The target is an archaeal DUF91 domain-containing protein, possibly just one domain of it. The site spans a helix and the neighbouring strands, where leucines, an isoleucine and phenylalanines form a hydrophobic patch bordered by asparagines and lysines.

Target sequence: MIKAKLIKHDRYVKELVSLIRPNYDSISTHIFLSNNKRVIGEIDIVAEKNGKIDVFEVKCSYRIYKARQQLRKIKKYLDKPINNFFFYCGSANLLHLINI

Starting binder, a 119-residue nanobody: QVKLQESGGGLVQPGGSLRLSCASSVPISSIFFMGWYRQAPGKQRELVAGILNQISTNYADSVKGRFTISRDDAKNTVFLQMNSLTTEDTAVYYCNAIARDDDRYEDYWGQGTQVTVSS

Folding the sequences together gives this model.
Amino acid sequence: MIKAKLIKHDRYVKELVSLIRPNYDSISTHIFLSNNKRVIGEIDIVAEKNGKIDVFEVKCSYRIYKARQQLRKIKKYLDKPINNFFFYCGSANLLHLINI
Amino acid sequence: QVKLQESGGGLVQPGGSLRLSCASSVPISSIFFMGWYRQAPGKQRELVAGILNQISTNYADSVKGRFTISRDDAKNTVFLQMNSLTTEDTAVYYCNAIARDDDRYEDYWGQGTQVTVSS
């Protein structure tokens, strides 16, 4: 159950990367977020274009409220300015621009 | 700046069909995401259908199999074909685009078109 959800999540991340790749210079996945001493979270996708970074949060289902919470955490703790925040719902293949 | 204009809404009986159009002021090939949202009275606006990067088409579960999103690049227009309509489909339908304005993505919205499904 939990293992199958993680496999599905990673598949959706790979699918989204392939769809957005033409729009970015580089893309990294599964980036650890830390607060000086320990890992406090993980960023699903960080994408860079012209020195600016965008962040994508991926969920298997349409959990936009939880995605907003995770994106706020990333905004707070990532040591770089973030240009755009996105939420992707893998089961629906739907992308949202998130304003935070 | 992207301007969006919806059309094709109206009154239709249950089981009927409508085709919505969303005309864009810029080539739709330059738009990262185009989609349709709807908002019924007293409810939150919900995503109905979308096209990501001109390739991936997607639908909310409630409309899957009944609605089809499509595009015509020559007309700079995205369509929503709505079949087998029920009263639950009654809403204002909004066109949405996510497009790059200089160095960041921005949301753009049309004014909305009313769809009413009633006997």

All the structures and binding effects here come from computation, with no measurement behind them. Numbering runs sequentially along each chain and follows no antibody scheme.

At the start, the nanobody's CDR1 rests Phe32 against target Ile20, Asn23, Phe86 and Leu95. CDR2 gathers around target Leu19 and Asn93, while CDR3 meets target Lys52, Asn83, Asn84, Phe86 and Leu97. Framework residues Tyr37 and Leu47 lie against target His96. Each substitution below is made in the nanobody and compared with the incumbent, the best design so far.

Step 1, Ile98→Trp in CDR3, ranks far lower than the starting design. Isoleucine sits against target Leu97, whereas the tryptophan variant cannot be placed reliably on the target. The indole may be too bulky, but there are no new contacts to check that against.

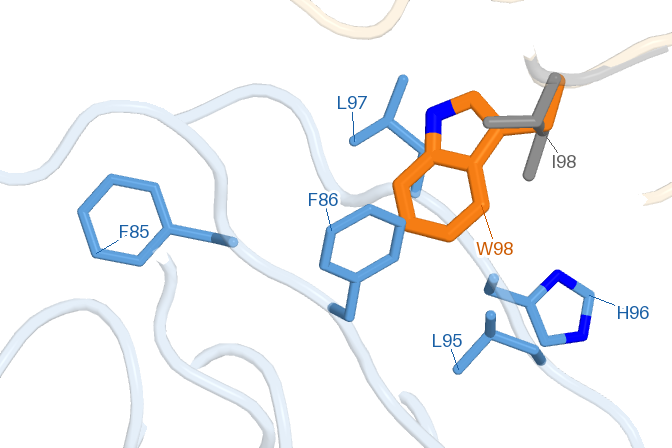
Ile98→Trp overlaid on the earlier pose near target Phe86, Leu95 and Leu97, with the old side chain gray, the new one orange and target residues blue. The close-ups each come from a single predicted structure, whose polar contacts are dashed; only those that persist from model to model count as bonds in the text.

Step 2 is Phe33→Tyr in CDR1, and the modelled interface improves greatly. Phenylalanine only grazes target Leu95, while tyrosine settles against it. Nanobody Phe32 also reaches target Phe56, although nanobody Asn58 loses its hydrogen bond to the backbone of target Asn93. Closer packing over the hydrophobic patch probably outweighs that loss. This variant becomes the incumbent.

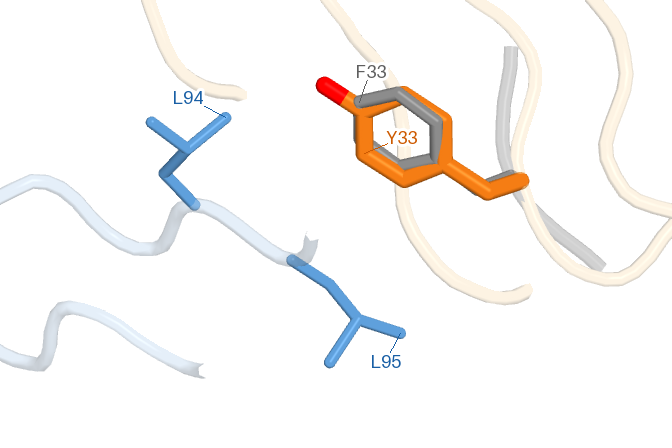
Phe33→Tyr beside target Leu94 and Leu95.

With Tyr105→Thr in CDR3, step 3 ranks far lower. The tyrosine lies against target Asn84 and Phe86, and its backbone hydrogen-bonds to Asn84. No dependable pose emerges with threonine, whose short side chain presumably cannot cover the surface that the ring does.

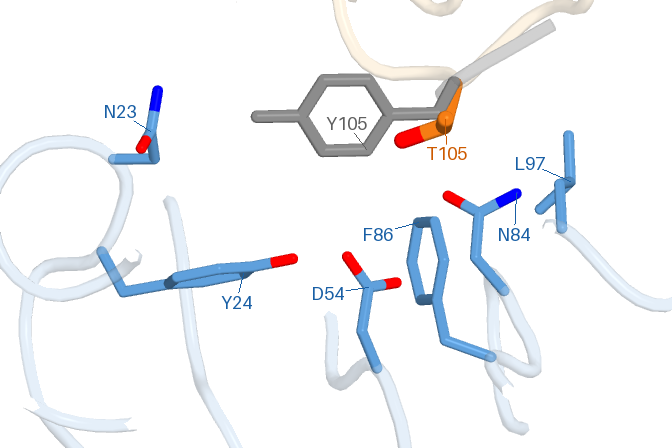
Tyr105→Thr overlaid on the earlier pose, with target Asn23, Asn84 and Phe86 among the residues drawn.

Step 4, Asp107→Glu in CDR3, ranks higher and is carried forward. Aspartate rests on target Leu97, and glutamate, with the same charge and an extra methylene, only brushes it in this model. The contacts do not explain the gain.

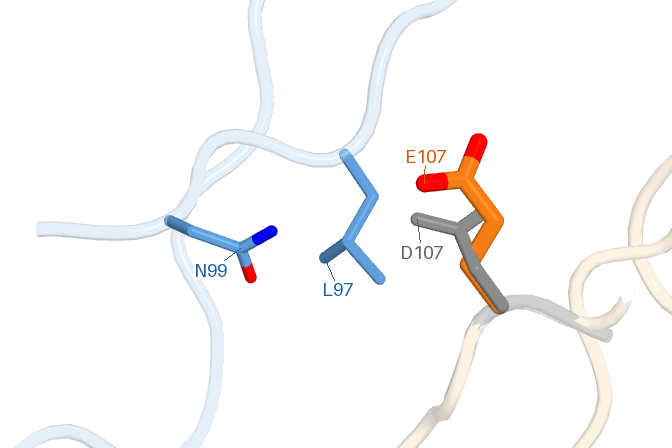
Asp107→Glu with target Leu97 and Asn99.

In step 5, Ile55→Asp in CDR2, the modelled interface deteriorates sharply. Isoleucine leans on target Leu19, but aspartate finds no stable partner. Nanobody Leu52 also leaves Leu19, and nanobody Asn53 loses its hydrogen bonds to the target helix. Firmer contact between nanobody Tyr33 and target Leu95 does not compensate. A charge beside target Leu19 seems to unsettle the loop.

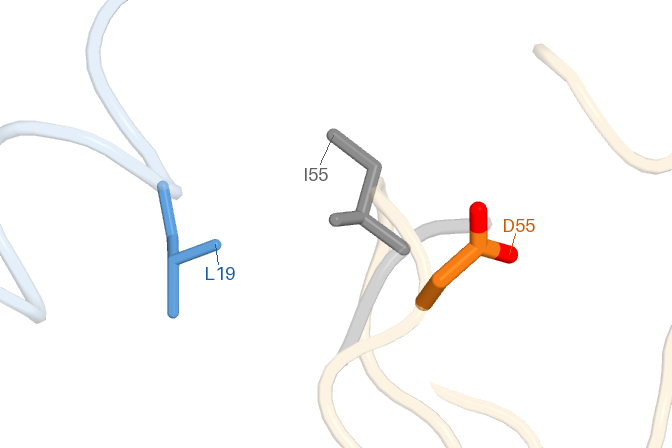
Ile55→Asp next to target Leu19.

Step 6, Ser56→Glu in CDR2, leaves the ranking essentially unchanged. Serine touches target Leu19 and hydrogen-bonds to target Asn93. Glutamate lies against both and hydrogen-bonds to target Tyr88 instead, but it also approaches target Glu15. The new contacts and the charge repulsion may cancel, and the incumbent keeps its serine.

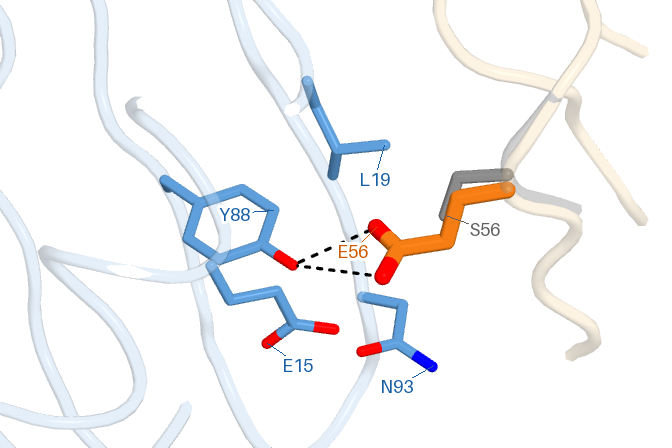
Ser56→Glu among target Glu15, Leu19, Tyr88 and Asn93.

Asn53→Ile in CDR2, step 7, ranks far lower. The asparagine hydrogen-bonds to target Asn23 and to the backbone of target Leu19. Isoleucine offers nonpolar contact with target Leu19 and Ile20, but its side chain cannot form hydrogen bonds. This spot on the helix apparently needs a polar partner, despite its greasy neighbours.

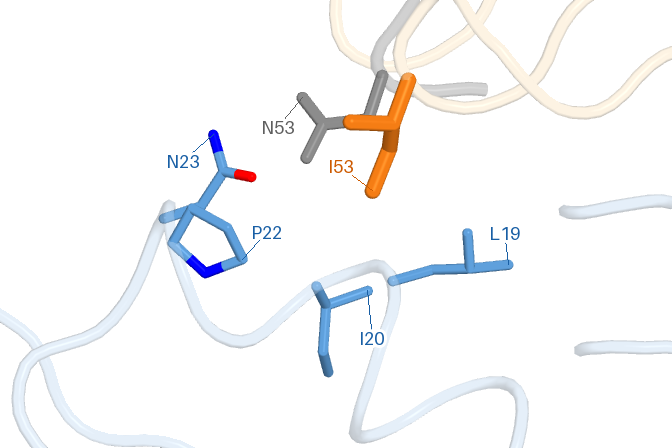
Asn53→Ile with target Leu19, Ile20, Pro22 and Asn23.

Step 8 tries Ser56→Asn, and the design ranks lower. Asparagine preserves serine's contact with target Leu19 and its hydrogen bond to target Asn93, and adds packing against the latter. Nothing in these contacts accounts for the drop.

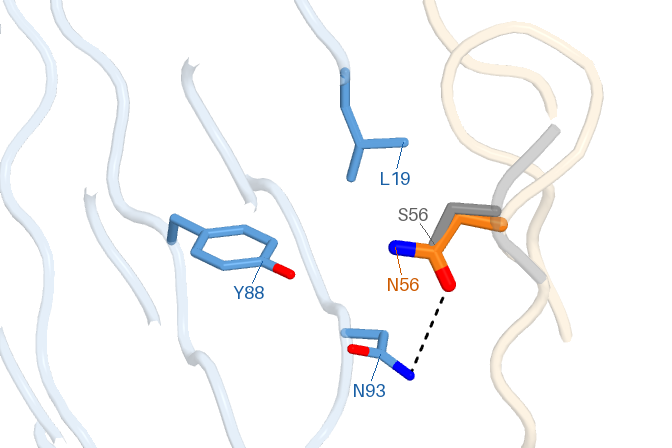
Ser56→Asn near target Leu19, Tyr88 and Asn93.

At step 9, Asn53→Lys, the modelled interface deteriorates. Lysine reproduces asparagine's hydrogen bonds to target Asn23 and the Leu19 backbone, and lies against both residues. Nanobody Tyr105 gains a hydrogen bond to Asn23, while nanobody Ser56 loses touch with Leu19. Retaining the polar bonds may be why lysine costs less than isoleucine, though its length probably fits less neatly than asparagine's.

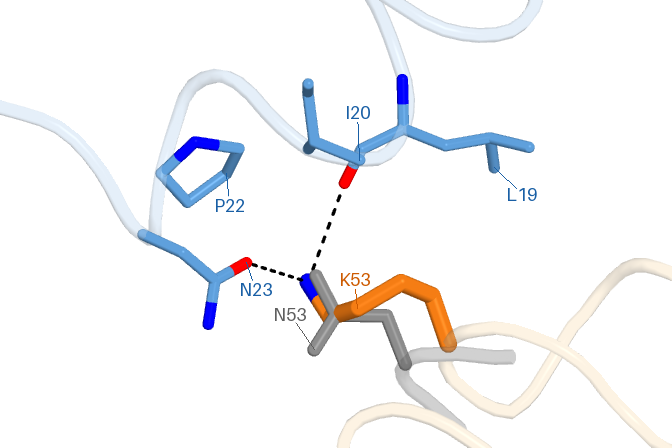
Asn53→Lys alongside target Leu19, Ile20, Pro22 and Asn23.

Step 10 reverses a charge with Glu107→Lys and ranks far lower. Glutamate makes only glancing contact with target Leu97, yet with lysine the nanobody has no convincing placement. Since the site includes target Lys49 and Lys52, electrostatic repulsion is a plausible cause, though no direct contact demonstrates it.

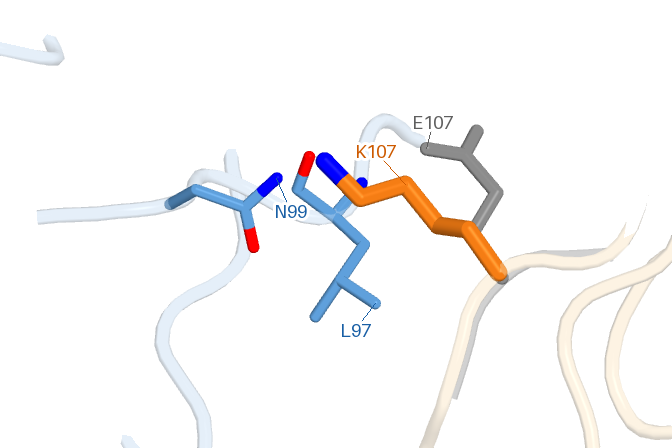
Glu107→Lys overlaid on the earlier pose, near target Leu97 and Asn99.

Tyr33→Arg, in step 11, ranks lower. In the incumbent's model, tyrosine lightly touches target Leu94 and Leu95. Arginine lies against Leu95 and hydrogen-bonds to its backbone, but nanobody Phe32 loses contact with target Phe56. A flexible, charged chain may support the neighbouring packing less well than tyrosine's ring.

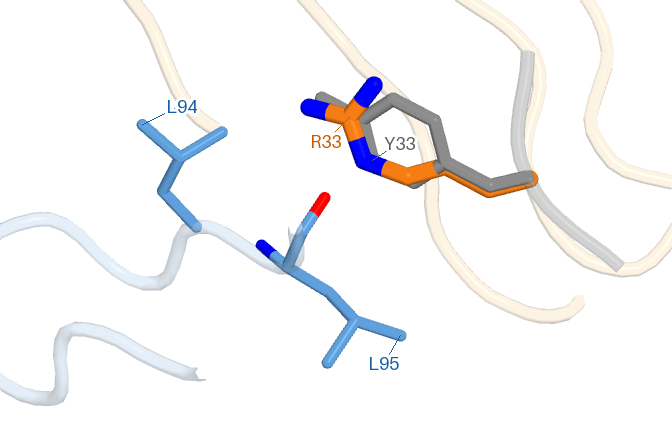
Tyr33→Arg beside target Leu94 and Leu95.

Step 12 brings Leu52→Phe in CDR2, and the modelled interface deteriorates severely. Leucine rests on target Leu19, while phenylalanine keeps that contact and extends to target Leu16 and Leu95. The ring may be too large for the space between helix and strand, but the contacts alone do not reveal why it fares so poorly.

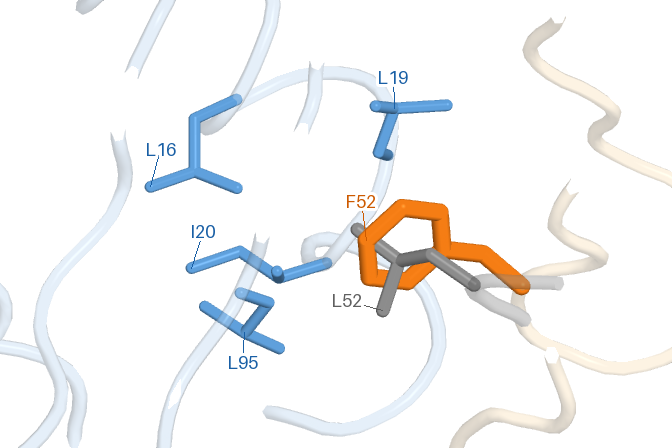
Leu52→Phe among target Leu16, Leu19, Ile20 and Leu95.

After Phe32→Leu in CDR1, step 13, the ranking hardly moves. Phenylalanine touches target Ile20, Asn23, Phe56, Phe86 and Leu95. Leucine keeps only Phe86 and Leu95, while nanobody Leu52 picks up a contact with target Tyr88. Hydrophobic cover over Phe86 and Leu95 may be the essential part of this position's job. Phenylalanine remains in the incumbent.

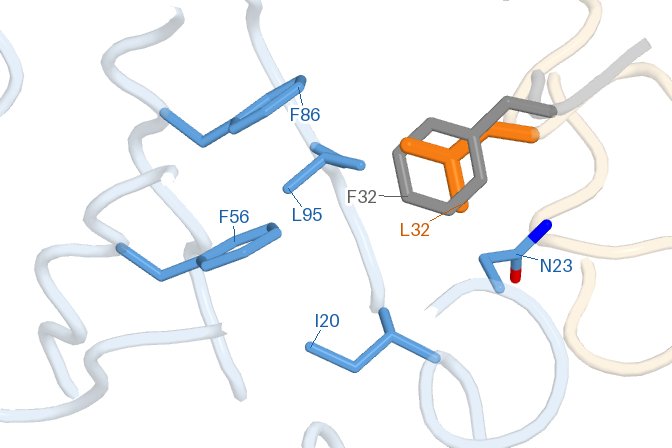
Phe32→Leu with target Ile20, Asn23, Phe56, Phe86 and Leu95.

Step 14 is Asn58→Gly in CDR2, and it ranks far higher. Asparagine sits against target Asn93 and Leu94, hydrogen-bonding to the Asn93 backbone in the incumbent's model, whereas glycine merely skims these residues and target Ala92. The gains appear elsewhere: nanobody Tyr33 now presses on target Leu95 and hydrogen-bonds to its backbone, and nanobody Tyr37 gains a hydrogen bond to target His96. Removing the side chain probably lets this face seat better along the target strand. The variant takes over as incumbent.

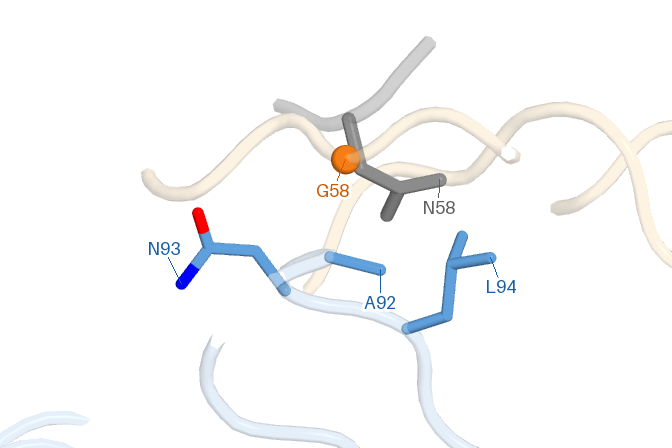
Asn58→Gly with target Ala92, Asn93 and Leu94.

Step 15, Ile98→Val, comes out about level. Isoleucine contacts target Phe86 in the incumbent, and valine touches both Phe86 and Leu97. Given the tryptophan result, this position seems to suit a compact, branched hydrophobic side chain. Isoleucine stays.

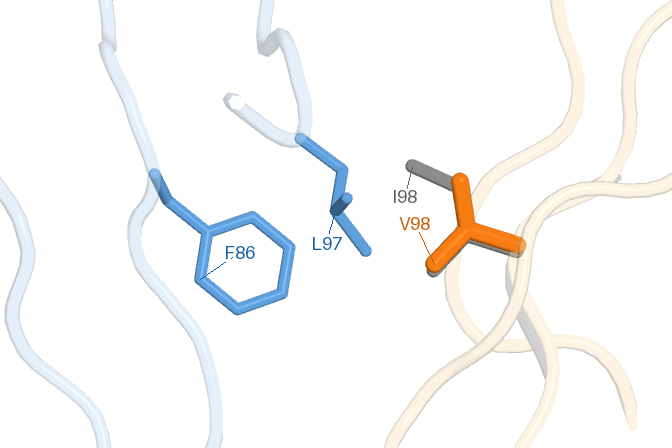
Ile98→Val near target Phe86 and Leu97.

With Gly50→Val in CDR2, step 16, the modelled interface deteriorates badly. Glycine scarcely meets target Leu94, while valine rests against it. Nanobody Leu52 also reaches target Leu95, and nanobody Ser56 and the Thr57 backbone gain hydrogen bonds to target Asn93. However, nanobody Tyr37 loses both its packing and its hydrogen bond with target His96, and nanobody Phe32 leaves target Phe56. The added bulk may act as a wedge, making local contacts at the expense of more valuable ones.

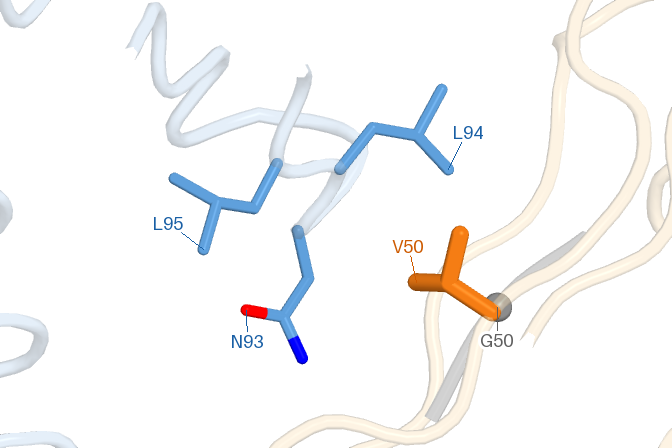
Gly50→Val facing target Asn93, Leu94 and Leu95.

Step 17, Tyr33→Trp, makes little difference to the ranking. Tryptophan gives up tyrosine's hydrogen bond to the backbone of target Leu95 but covers target Leu94 as well as Leu95. Broader packing may make up for the missing bond. The incumbent retains tyrosine.

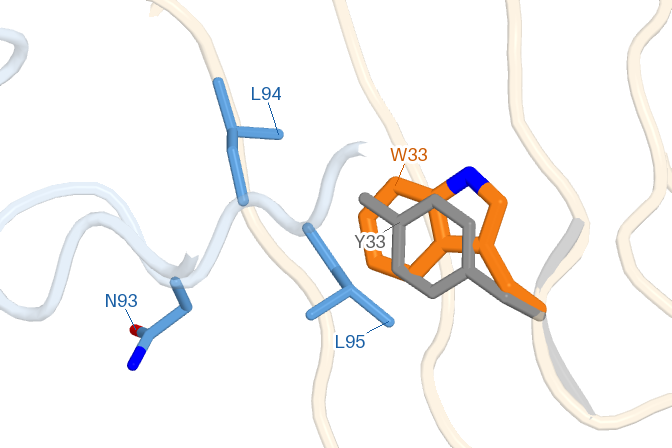
Tyr33→Trp with target Asn93, Leu94 and Leu95.

Asp103→Tyr in CDR3, step 18, ranks about the same and is not adopted. Aspartate's contact with target Lys52 disappears, but the hydrogen bond from the nanobody backbone to target Asn83 survives. That suggests the main chain matters more here than the side chain.

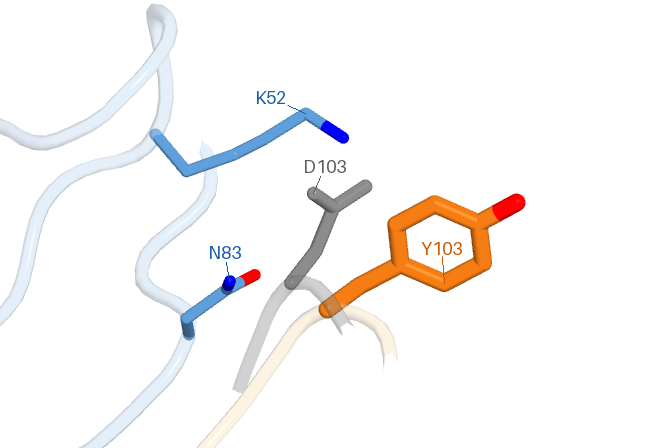
Asp103→Tyr beside target Lys52 and Asn83.

The best design overall is Phe33→Tyr + Asn58→Gly + Asp107→Glu, which ranks far higher than the start and has a confidently predicted interface.

Final sequence: QVKLQESGGGLVQPGGSLRLSCASSVPISSIFYMGWYRQAPGKQRELVAGILNQISTGYADSVKGRFTISRDDAKNTVFLQMNSLTTEDTAVYYCNAIARDDDRYEEYWGQGTQVTVSS

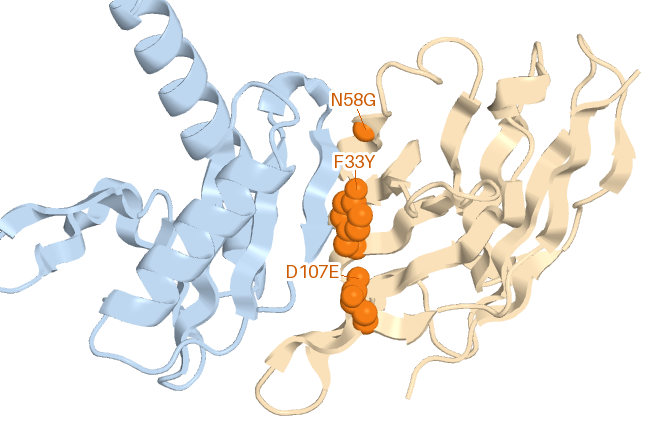
The whole final complex, with the target pale blue, the nanobody pale orange and the side chains that differ from the start as orange spheres.

The predictions favor a binder that covers the hydrophobic patch while satisfying its polar rim. At the centre, that means phenylalanine or leucine at nanobody position 32 over target Phe86 and Leu95, and tyrosine or tryptophan at 33 against Leu95. Glycines at nanobody positions 50 and 58 appear to leave room for the target strand around Leu94, so that nanobody Tyr37 can engage target His96.

Along the helix, the models prefer nanobody Leu52 and Ile55 as aliphatic partners for target Leu19, with nanobody Asn53 hydrogen-bonding to that residue's backbone and to target Asn23. In CDR3 they prefer isoleucine or valine at 98, tyrosine's ring at 105 over target Asn84 and Phe86, and glutamate at 107. Position 103 accepts either aspartate or tyrosine.

What the predictions argue against in the nanobody is added bulk at 50, 52 or 98, a negative charge at 55, a positive one at 33 or 107, a nonpolar or long side chain at 53, asparagine at 56, and a small replacement for the ring at 105. Touching more of the target does not by itself improve the modelled interface, so judge each substitution by what happens to the contacts around it as well.